# Fitting a minibinder to a Leptospira DUF7683 protein

How does a small helical protein hold on to a surface that is oily in one place and acidic in another? Aromatic rings offer burial away from water, while carboxylates and backbone groups need well-placed polar partners. Our target, a DUF7683 domain-containing protein from Leptospira (possibly just one domain of it), presents both.

Target sequence: MALNEPEWLVRQLECFDKKTEELLYVRSLPKIDLSLLQTEWEQQADEPMIGAFEVTNRQIGFLSKLDPTLKFNFDRYDYFIGAVTNDWEKTVADGGFMGLFPPPIDL

Starting binder: RLPSRDEFTELVERGTKEEIKRAVTEAYRADPSGLILKSFAQILSQVTGIPIKRIRGNYDPRQLLEDFLEVLR

Predicted starting complex, target first:
């Protein structure tokens, strides 16, 4: 379980045309612990992963376990893991990105 | 007041460019992390077919806002 990850955060697969760089579609992903995403993309524990994180052949196994219907064509498309919100009022009330992790405590 | 997801979809289908620009600007101001703005950009692109490109592997909410407003110019 990822601490402080709000319920309104939705992770999604984002597919772009490799040539035109157009967004072609998005697919909502099942809820995933942030720590698992951080491990798979080799990110630090303080990275909320709300930006775009590229999917390569290395991630196909991980993503297929989450959603076996996913299909990939890396010759034609680029894919990213991204984040959006499903509750805009709650996002604003929580402070958006700043609400995902508490600030470090100074010692 | 920010439109809901359904309200923004309707705004893209039936609203003026100025109404869309106002909603986009408010989305960024209300959530500088850009999560709401990113959702708006994806809705616009899927409804209209207008591409809103971004730098792959790098996410910058301010750059996204500028690109969104340029598309609406």
């Amino acid at each position: 379980m990822a601490l402080n990850e709000p319920e309104w955060l939705v992770r999604q697969l984002e597919c772009f045309d490799k040539k035109t760089e157009e967004l072609l579609y998005v697919r909502s992903l099942p809820k995933i612990d942030l720590s698992l995403l951080q491990t798979e993309w080799e990110q630090q524990a303080d990275e909320p992963m709300i930006g775009a994180f590229e999917v390569t052949n290395r991630q196909i196994g991980f993503l297929s376990k989450l959603d076996p219907t996913l299909k990939f064509n890396f010759d034609r498309y680029d894919y990213f893991i991204g984040a959006v919100t499903n509750d805009w009022e709650k996002t604003v009330a929580d402070g958006g990105f700043m609400g995902l992790f508490p600030p470090p405590i100074d010692l | 007041r920010l439109p809901s997801r359904d309200e923004f979809t309707e705004l893209v289908e039936r609203g003026t460019k100025e109404e869309i620009k106002r909603a986009v600007t408010e989305a960024y101001r209300a959530d500088p992390s850009g999560l709401i703005l990113k959702s708006f950009a994806q809705i616009l692109s899927q409804v209209t077919g207008i591409p809103i490109k971004r730098i792959r592997g790098n996410y910058d909410p301010r750059q996204l806002l500028e690109d969104f407003l340029e598309v609406l110019r």

All structures and binding changes here come from a computational model judging predicted interfaces, not from measurement.

At the start, the binder's helices 1 and 3 gather around the target's Trp88, and the loop after helix 3 lies along target Glu21 and Glu22. Each step makes replacements in the binder that is the running best, and is judged against it.

## Helix 3 and its neighbours

Step 1. Rate S33D/F40M as positive, negative or null for affinity.

Prediction: positive, most likely, and both replacements carry forward. Loop residue Asp33 keeps serine's hydrogen bond to the backbone of target Phe97 and now rests against target Ile50. In helix 3, Met40 meets target Trp88 as phenylalanine did. A carboxylate may accept the bond better, or flexible methionine may fit the ring better.

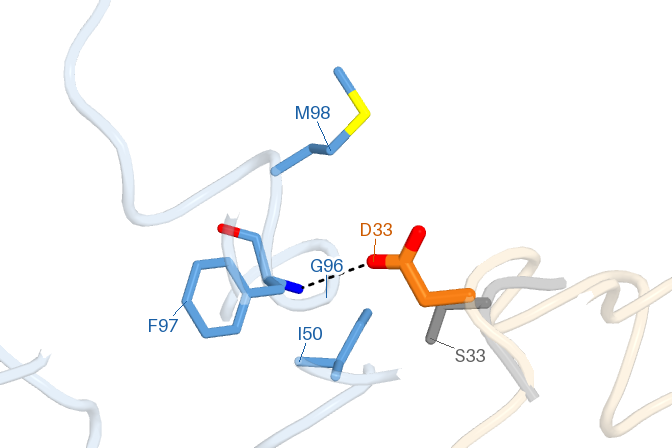
S33D near target Ile50 and Phe97, with the old side chain gray, the new one orange and target residues blue. Only one of the repeated predictions is pictured each time, with dashes for its possible hydrogen bonds; the text follows the consensus of the predictions, so the two can differ.

Step 2. Would A30H/S39V bind the target better or worse than the running best?

Prediction: much worse, with no reliable placement of the binder. Ala30, in helix 2, lies against target Val92. Ser39, in helix 3, touches target Trp88 and hydrogen-bonds to the backbone of target Thr85, which valine's side chain cannot do.

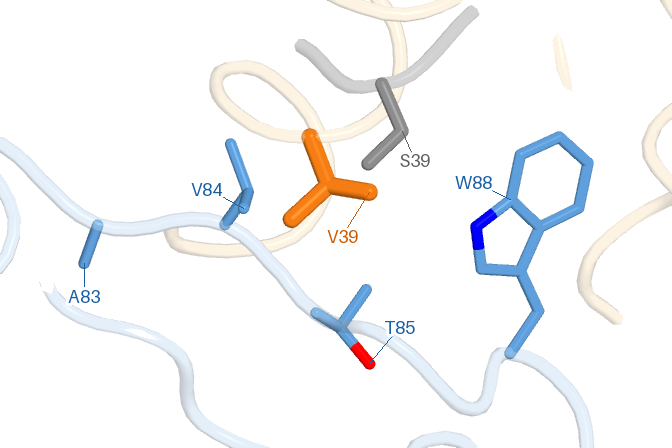
S39V laid onto the earlier pose, by target Thr85 and Trp88.

Step 3. Should F8M/Y59Q be considered a gain-of-binding variant?

Prediction: no, it loses heavily, and its position becomes uncertain. Phe8, in helix 1, leans on target Trp88, and loop residue Tyr59 on target Gly51. Losing either flat ring could cost contact surface or unsettle the fold.

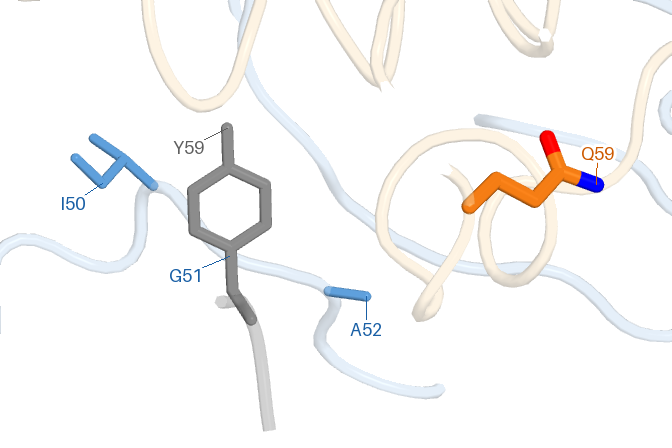
Y59Q laid onto the earlier pose, by target Ile50, Gly51 and Ala52.

## The amino terminus and the turn before helix 3

Step 4. How does P3E/S4G rate for affinity: positive, negative or null?

Prediction: strongly negative, without a trustworthy complex. Binder Pro3 and Ser4 only graze target Trp88, so contacts explain little. Removing proline and adding glycine may loosen the approach to helix 1.

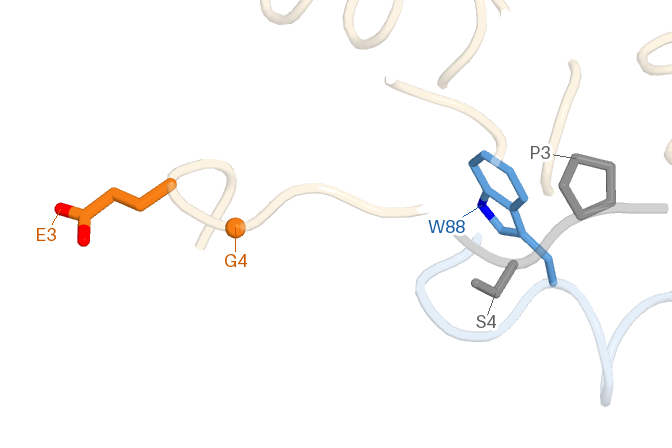
P3E/S4G laid onto the earlier pose, by target Trp88.

Step 5. Would S4A/D33A bind better or worse?

Prediction: far worse, with no clear docking. Binder Ser4 is peripheral, but Asp33 touches target Ile50 and bonds to the backbone of target Phe97. Alanine has no polar side chain to offer, a plausible cause.

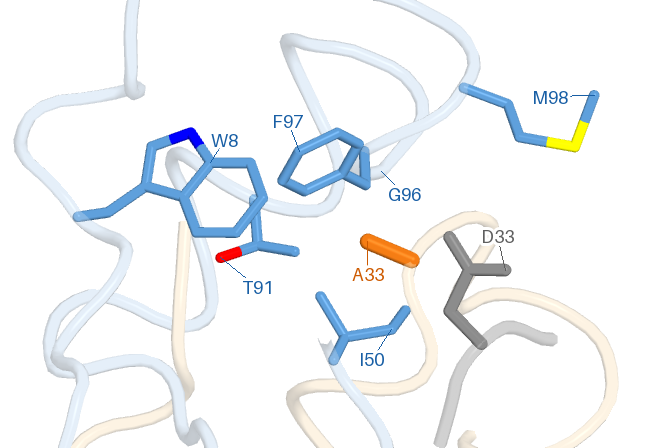
D33A laid onto the earlier pose, by target Ile50, Gly96 and Phe97.

Step 6. Is L2M/D31E a gain-of-binding variant?

Prediction: no, the loss is large and the arrangement unresolved. Binder Leu2 brushes target Val92, and Asp31 brushes target Thr91 and Gly96. Such faint contacts do not account for the result.

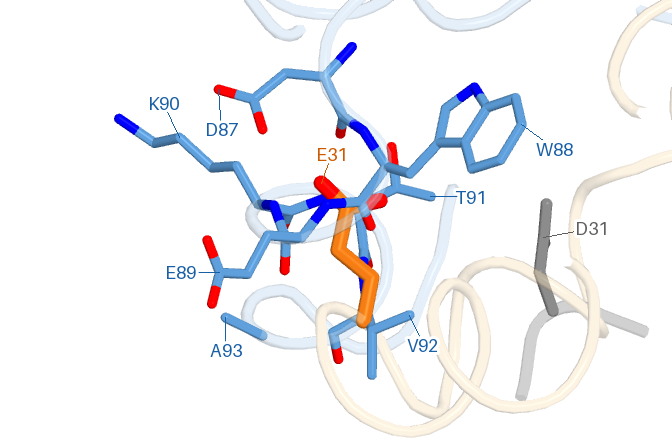
D31E laid onto the earlier pose, by target Thr91 and Val92.

Step 7. Rate A30G/I36F as positive, negative or null.

Prediction: strongly negative, with no dependable fit. Binder Ile36 nestles among target Thr85, Trp88 and Thr91, where a phenyl ring may be too bulky. Gly30 also removes the methyl facing target Val92 and may weaken helix 2.

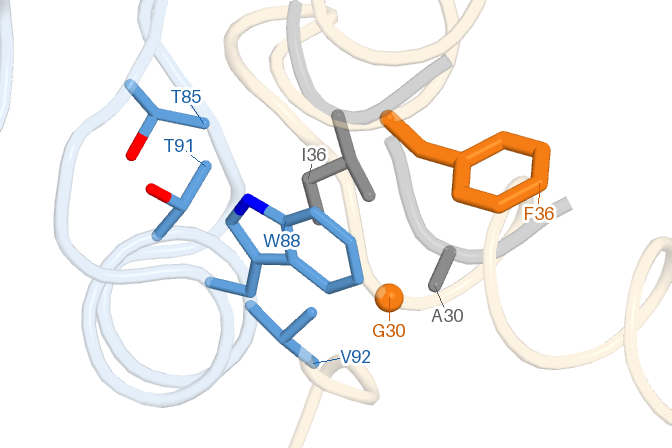
A30G/I36F laid onto the earlier pose, by target Thr85, Trp88, Thr91 and Val92.

## Helix 3 and the loop beyond it

Step 8. Would Q46R/I55A bind better or worse than the running best?

Prediction: better, and both replacements are kept. Position 46, in helix 3, has no lasting target contact either way, and loop residue Ala55 just reaches target Glu21. The benefit may be indirect: binder Gln42 gains a hydrogen bond to target Gln12, while Asp33 and Leu35 settle against target Phe97 and Ile50, respectively.

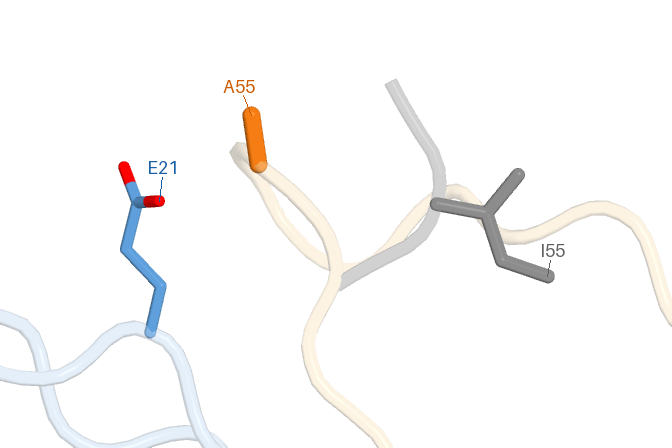
I55A by target Glu21, with the old binder laid onto the new pose.

Step 9. Should L2F/M40L count as a gain of binding?

Prediction: no, it loses binding. Phe2 presses on target Trp88 and Val92, which leucine only skimmed, but binder Ala30 leaves Val92. Leu40 still meets Trp88, though its branched shape may suit the ring less well than methionine.

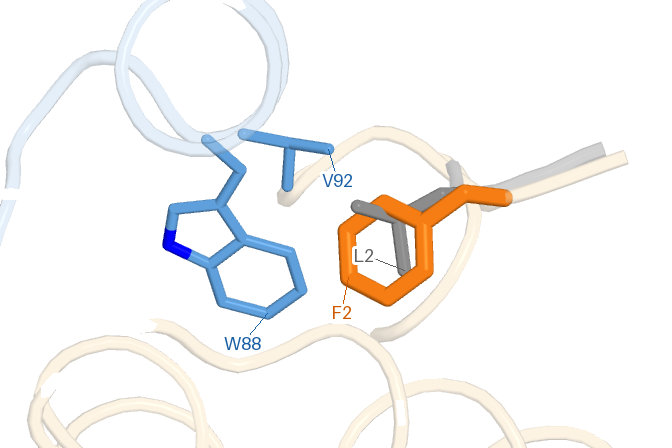
L2F by target Trp88 and Val92.

Step 10. Is L35P/P51L positive, negative or null for affinity?

Prediction: strongly negative, with no convincing binding mode. Binder Leu35 fills a largely nonpolar patch including target Trp8, Leu9, Ile50 and Val84. Proline would shorten that reach and could distort helix 3. The loop also loses rigid Pro51, which sits against target Glu22.

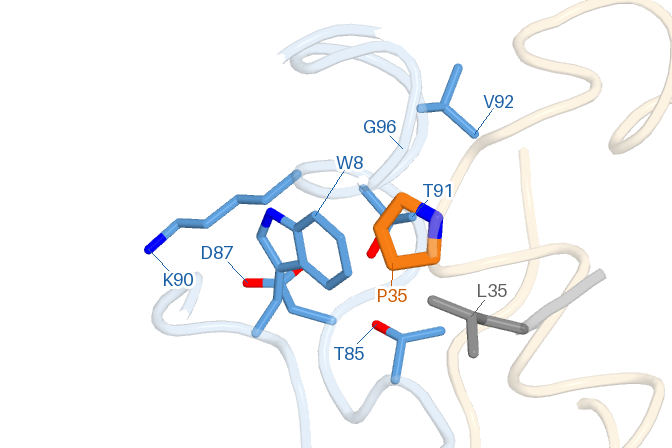
L35P laid onto the earlier pose, by target Trp8 and Thr85.

Step 11. Would I36V/A55F bind better or worse?

Prediction: much worse. Shorter Val36 keeps target Trp88 but trades Thr85 for Thr91. Phe55 finds no stable partner, and the loop loses backbone hydrogen bonds from binder Ile52 to target Leu23 and binder Arg54 to target Glu21. A bulky residue at 55 may disturb that pairing.

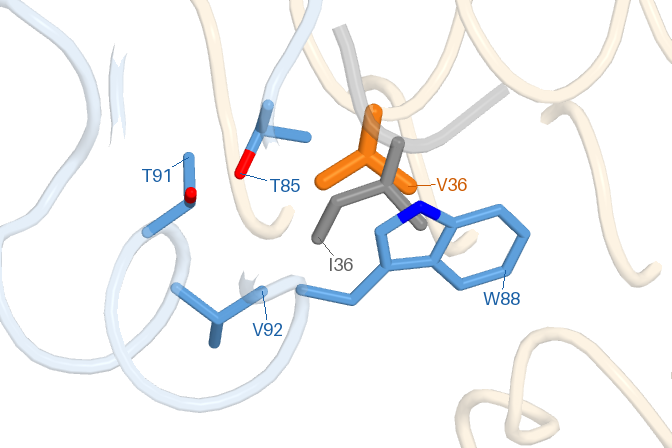
I36V by target Thr85, Trp88 and Thr91.

## The two ends of the interface

Step 12. Should L2M/R5M be considered a gain-of-binding variant?

Prediction: no, binding is about neutral, and the running best stands. Met2 lies more fully on target Trp88 and Val92. Met5, in helix 1, keeps arginine's contact with Trp88 and adds target Asn86, while binder Leu35 leaves target Ile50. Arginine's charge seems dispensable here.

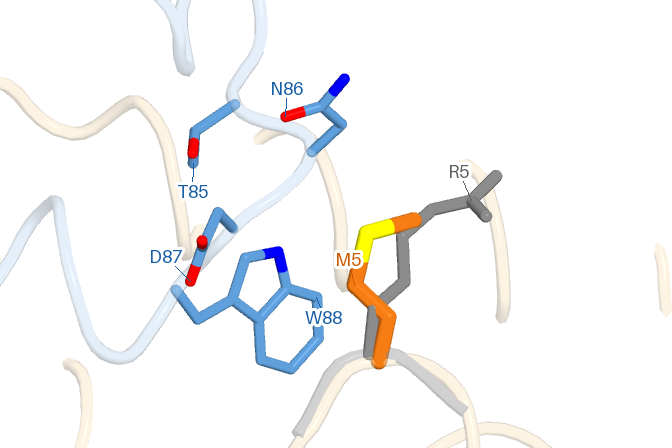
R5M by target Asn86 and Trp88.

Step 13. Rate D31N/K53E as positive, negative or null.

Prediction: positive, most likely, and the pair carries forward. Neutral Asn31 lightly touches target Thr91 and Gly96, where aspartate had no consistent contact. Lys53 lay on target Glu21 and Glu22; Glu53 instead lies on target Leu23, taking over the backbone pairing from binder Ile52. That shift may outweigh repulsion from nearby target Glu14.

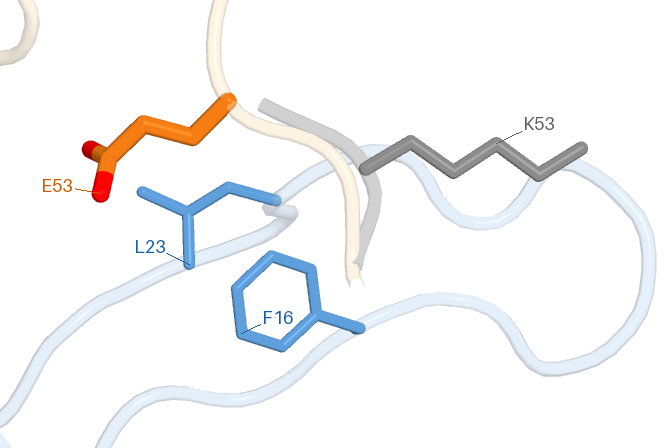
K53E by target Phe16 and Leu23, with the old binder laid onto the new pose.

Step 14. Would L35Q/S39I bind better or worse than the running best?

Prediction: far worse, and the complex is left in doubt. Gln35 would bring a polar amide to the oily patch by target Trp8, while Ile39 removes the hydroxyl that bonds to target Thr85. Either mismatch could be responsible.

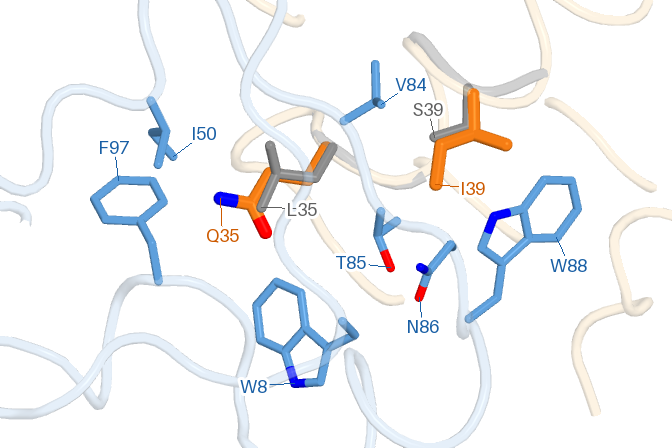
L35Q/S39I laid onto the earlier pose, by target Trp8, Val84, Thr85 and Trp88.

Step 15. Is R5P/A30R a gain-of-binding variant?

Prediction: yes, it gains binding, and both replacements stay. Where alanine hardly reached target Val92, Arg30 lies against it and forms a salt bridge with target Glu89. Pro5 preserves contact with target Asn86 and Trp88 and may stiffen the start of helix 1. Binder Leu2 now meets Trp88, and its backbone bonds to Glu89.

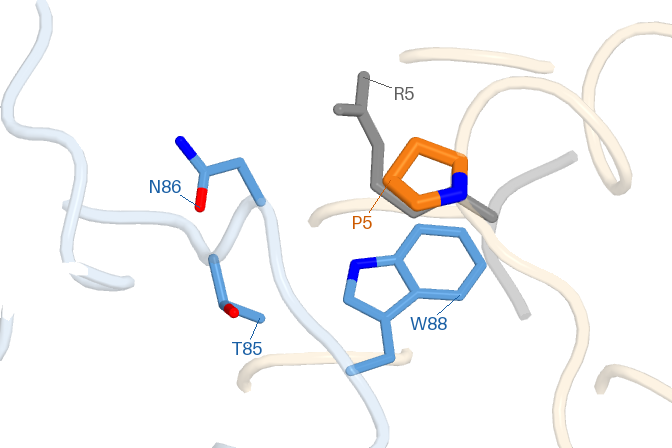
R5P by target Asn86 and Trp88.

Step 16. Rate M40L/E53R as positive, negative or null.

Prediction: strongly negative. Arg53 makes a salt bridge with target Glu22, but the pairing with target Leu23 reverts to binder Ile52, and Ala55 loses its backbone bond to target Glu21. Backbone alignment may matter more than charge. Leu40, still on target Trp88, also figured in the loss at step 9 and may contribute.

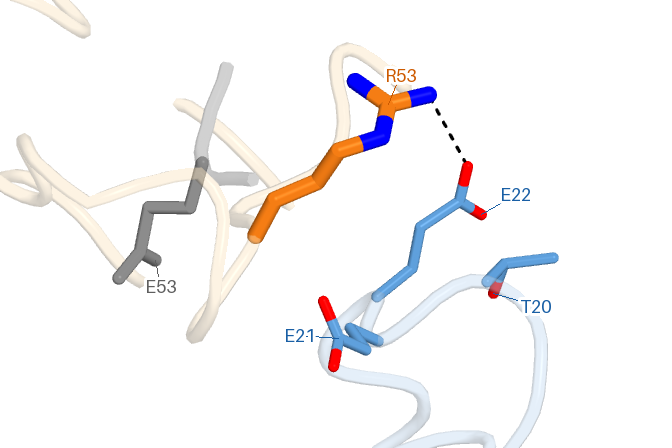
E53R by target Glu21 and Glu22, with the old binder laid onto the new pose.

Step 17. Would R30E/R54Y bind better or worse?

Prediction: much worse. Glu30 still touches target Val92 but cannot form arginine's salt bridge with target Glu89, and binder Leu2 loses its bond there too. Tyr54 gives up a salt bridge with target Glu22 to lie on target Phe16 and Leu23. The aromatic contact apparently cannot compensate.

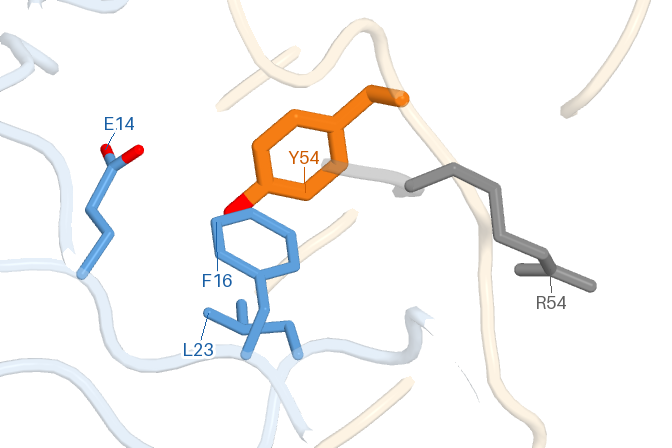
R54Y by target Phe16 and Leu23, with the old binder laid onto the new pose.

## Around the target's Thr85 and Thr91

Step 18. Should D33Y/I36L count as a gain of binding?

Prediction: no, it loses heavily, with no credible orientation. Tyr33 replaces the compact carboxylate bonded to target Phe97 with a large ring. Leu36 moves the branch point of the side chain that fits among target Thr85, Trp88 and Thr91. Either could spoil the fit.

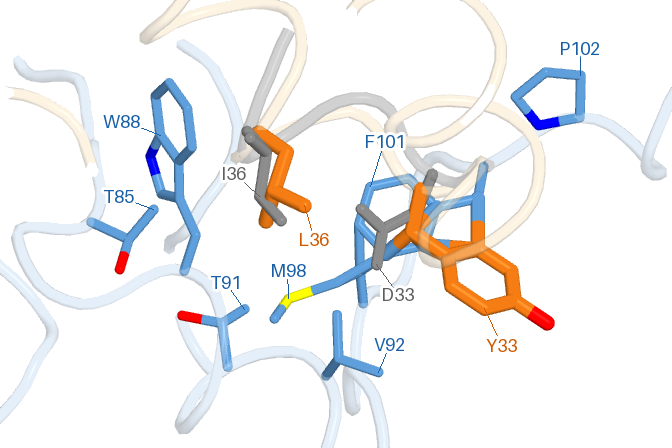
D33Y/I36L by target Thr85, Trp88, Thr91 and Met98.

Step 19. Is N31Q/I36L positive, negative or null for affinity?

Prediction: strongly negative. Leu36 retains target Trp88 but loses Thr85 and Thr91, suggesting that shape matters beyond hydrophobicity. Longer Gln31 drops asparagine's light contacts, and binder Glu53 comes away from target Leu23.

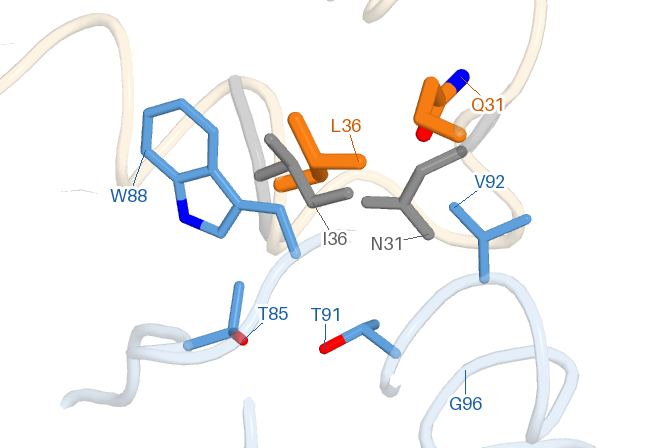
N31Q/I36L by target Thr85, Trp88, Thr91 and Gly96.

## What this target wants

The best design comes from step 15 and carries R5P/A30R/D31N/S33D/F40M/Q46R/K53E/I55A. It is predicted to bind far better than the start, with a confidently modelled interface.

Final binder: RLPSPDEFTELVERGTKEEIKRAVTEAYRRNPDGLILKSMAQILSRVTGIPIERARGNYDPRQLLEDFLEVLR

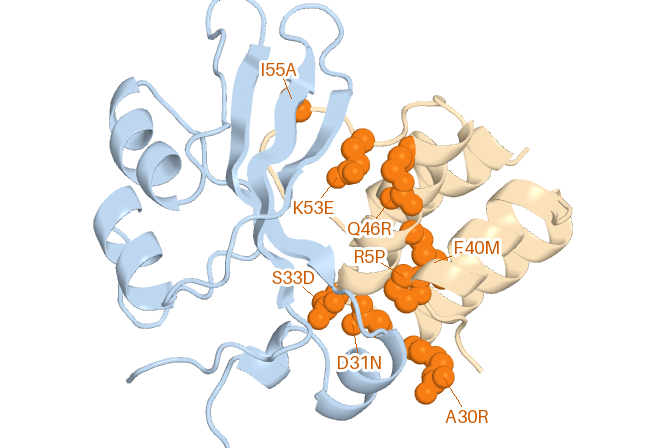
The final complex, target pale blue and binder pale orange, with side chains that differ from the start as orange spheres.

Because replacements come in pairs, the lessons for single positions are inferences. The predictions favor enclosing target Trp88 with binder Leu2, Pro5, Phe8, Ile36, Met40 and Ile43, with Leu35 against target Trp8. Shape appears to count: every variant with phenylalanine, valine or leucine at 36, or leucine at 40, fares worse.

Around that core, they favor short polar side chains that reach the target's backbone: Asp33 to Phe97 and Ser39 to Thr85. Binder Arg30, Lys38 and Arg54 supply positive partners for target Glu89, Glu14 and Glu22, respectively. In the loop, Glu53 and small Ala55 pair backbone to backbone with target Leu23 and Glu21.

The predictions argue against removing those polar anchors, putting proline or glutamine at 35, adding bulk at 55, or buying a salt bridge at 53 at the expense of the loop's backbone pairing.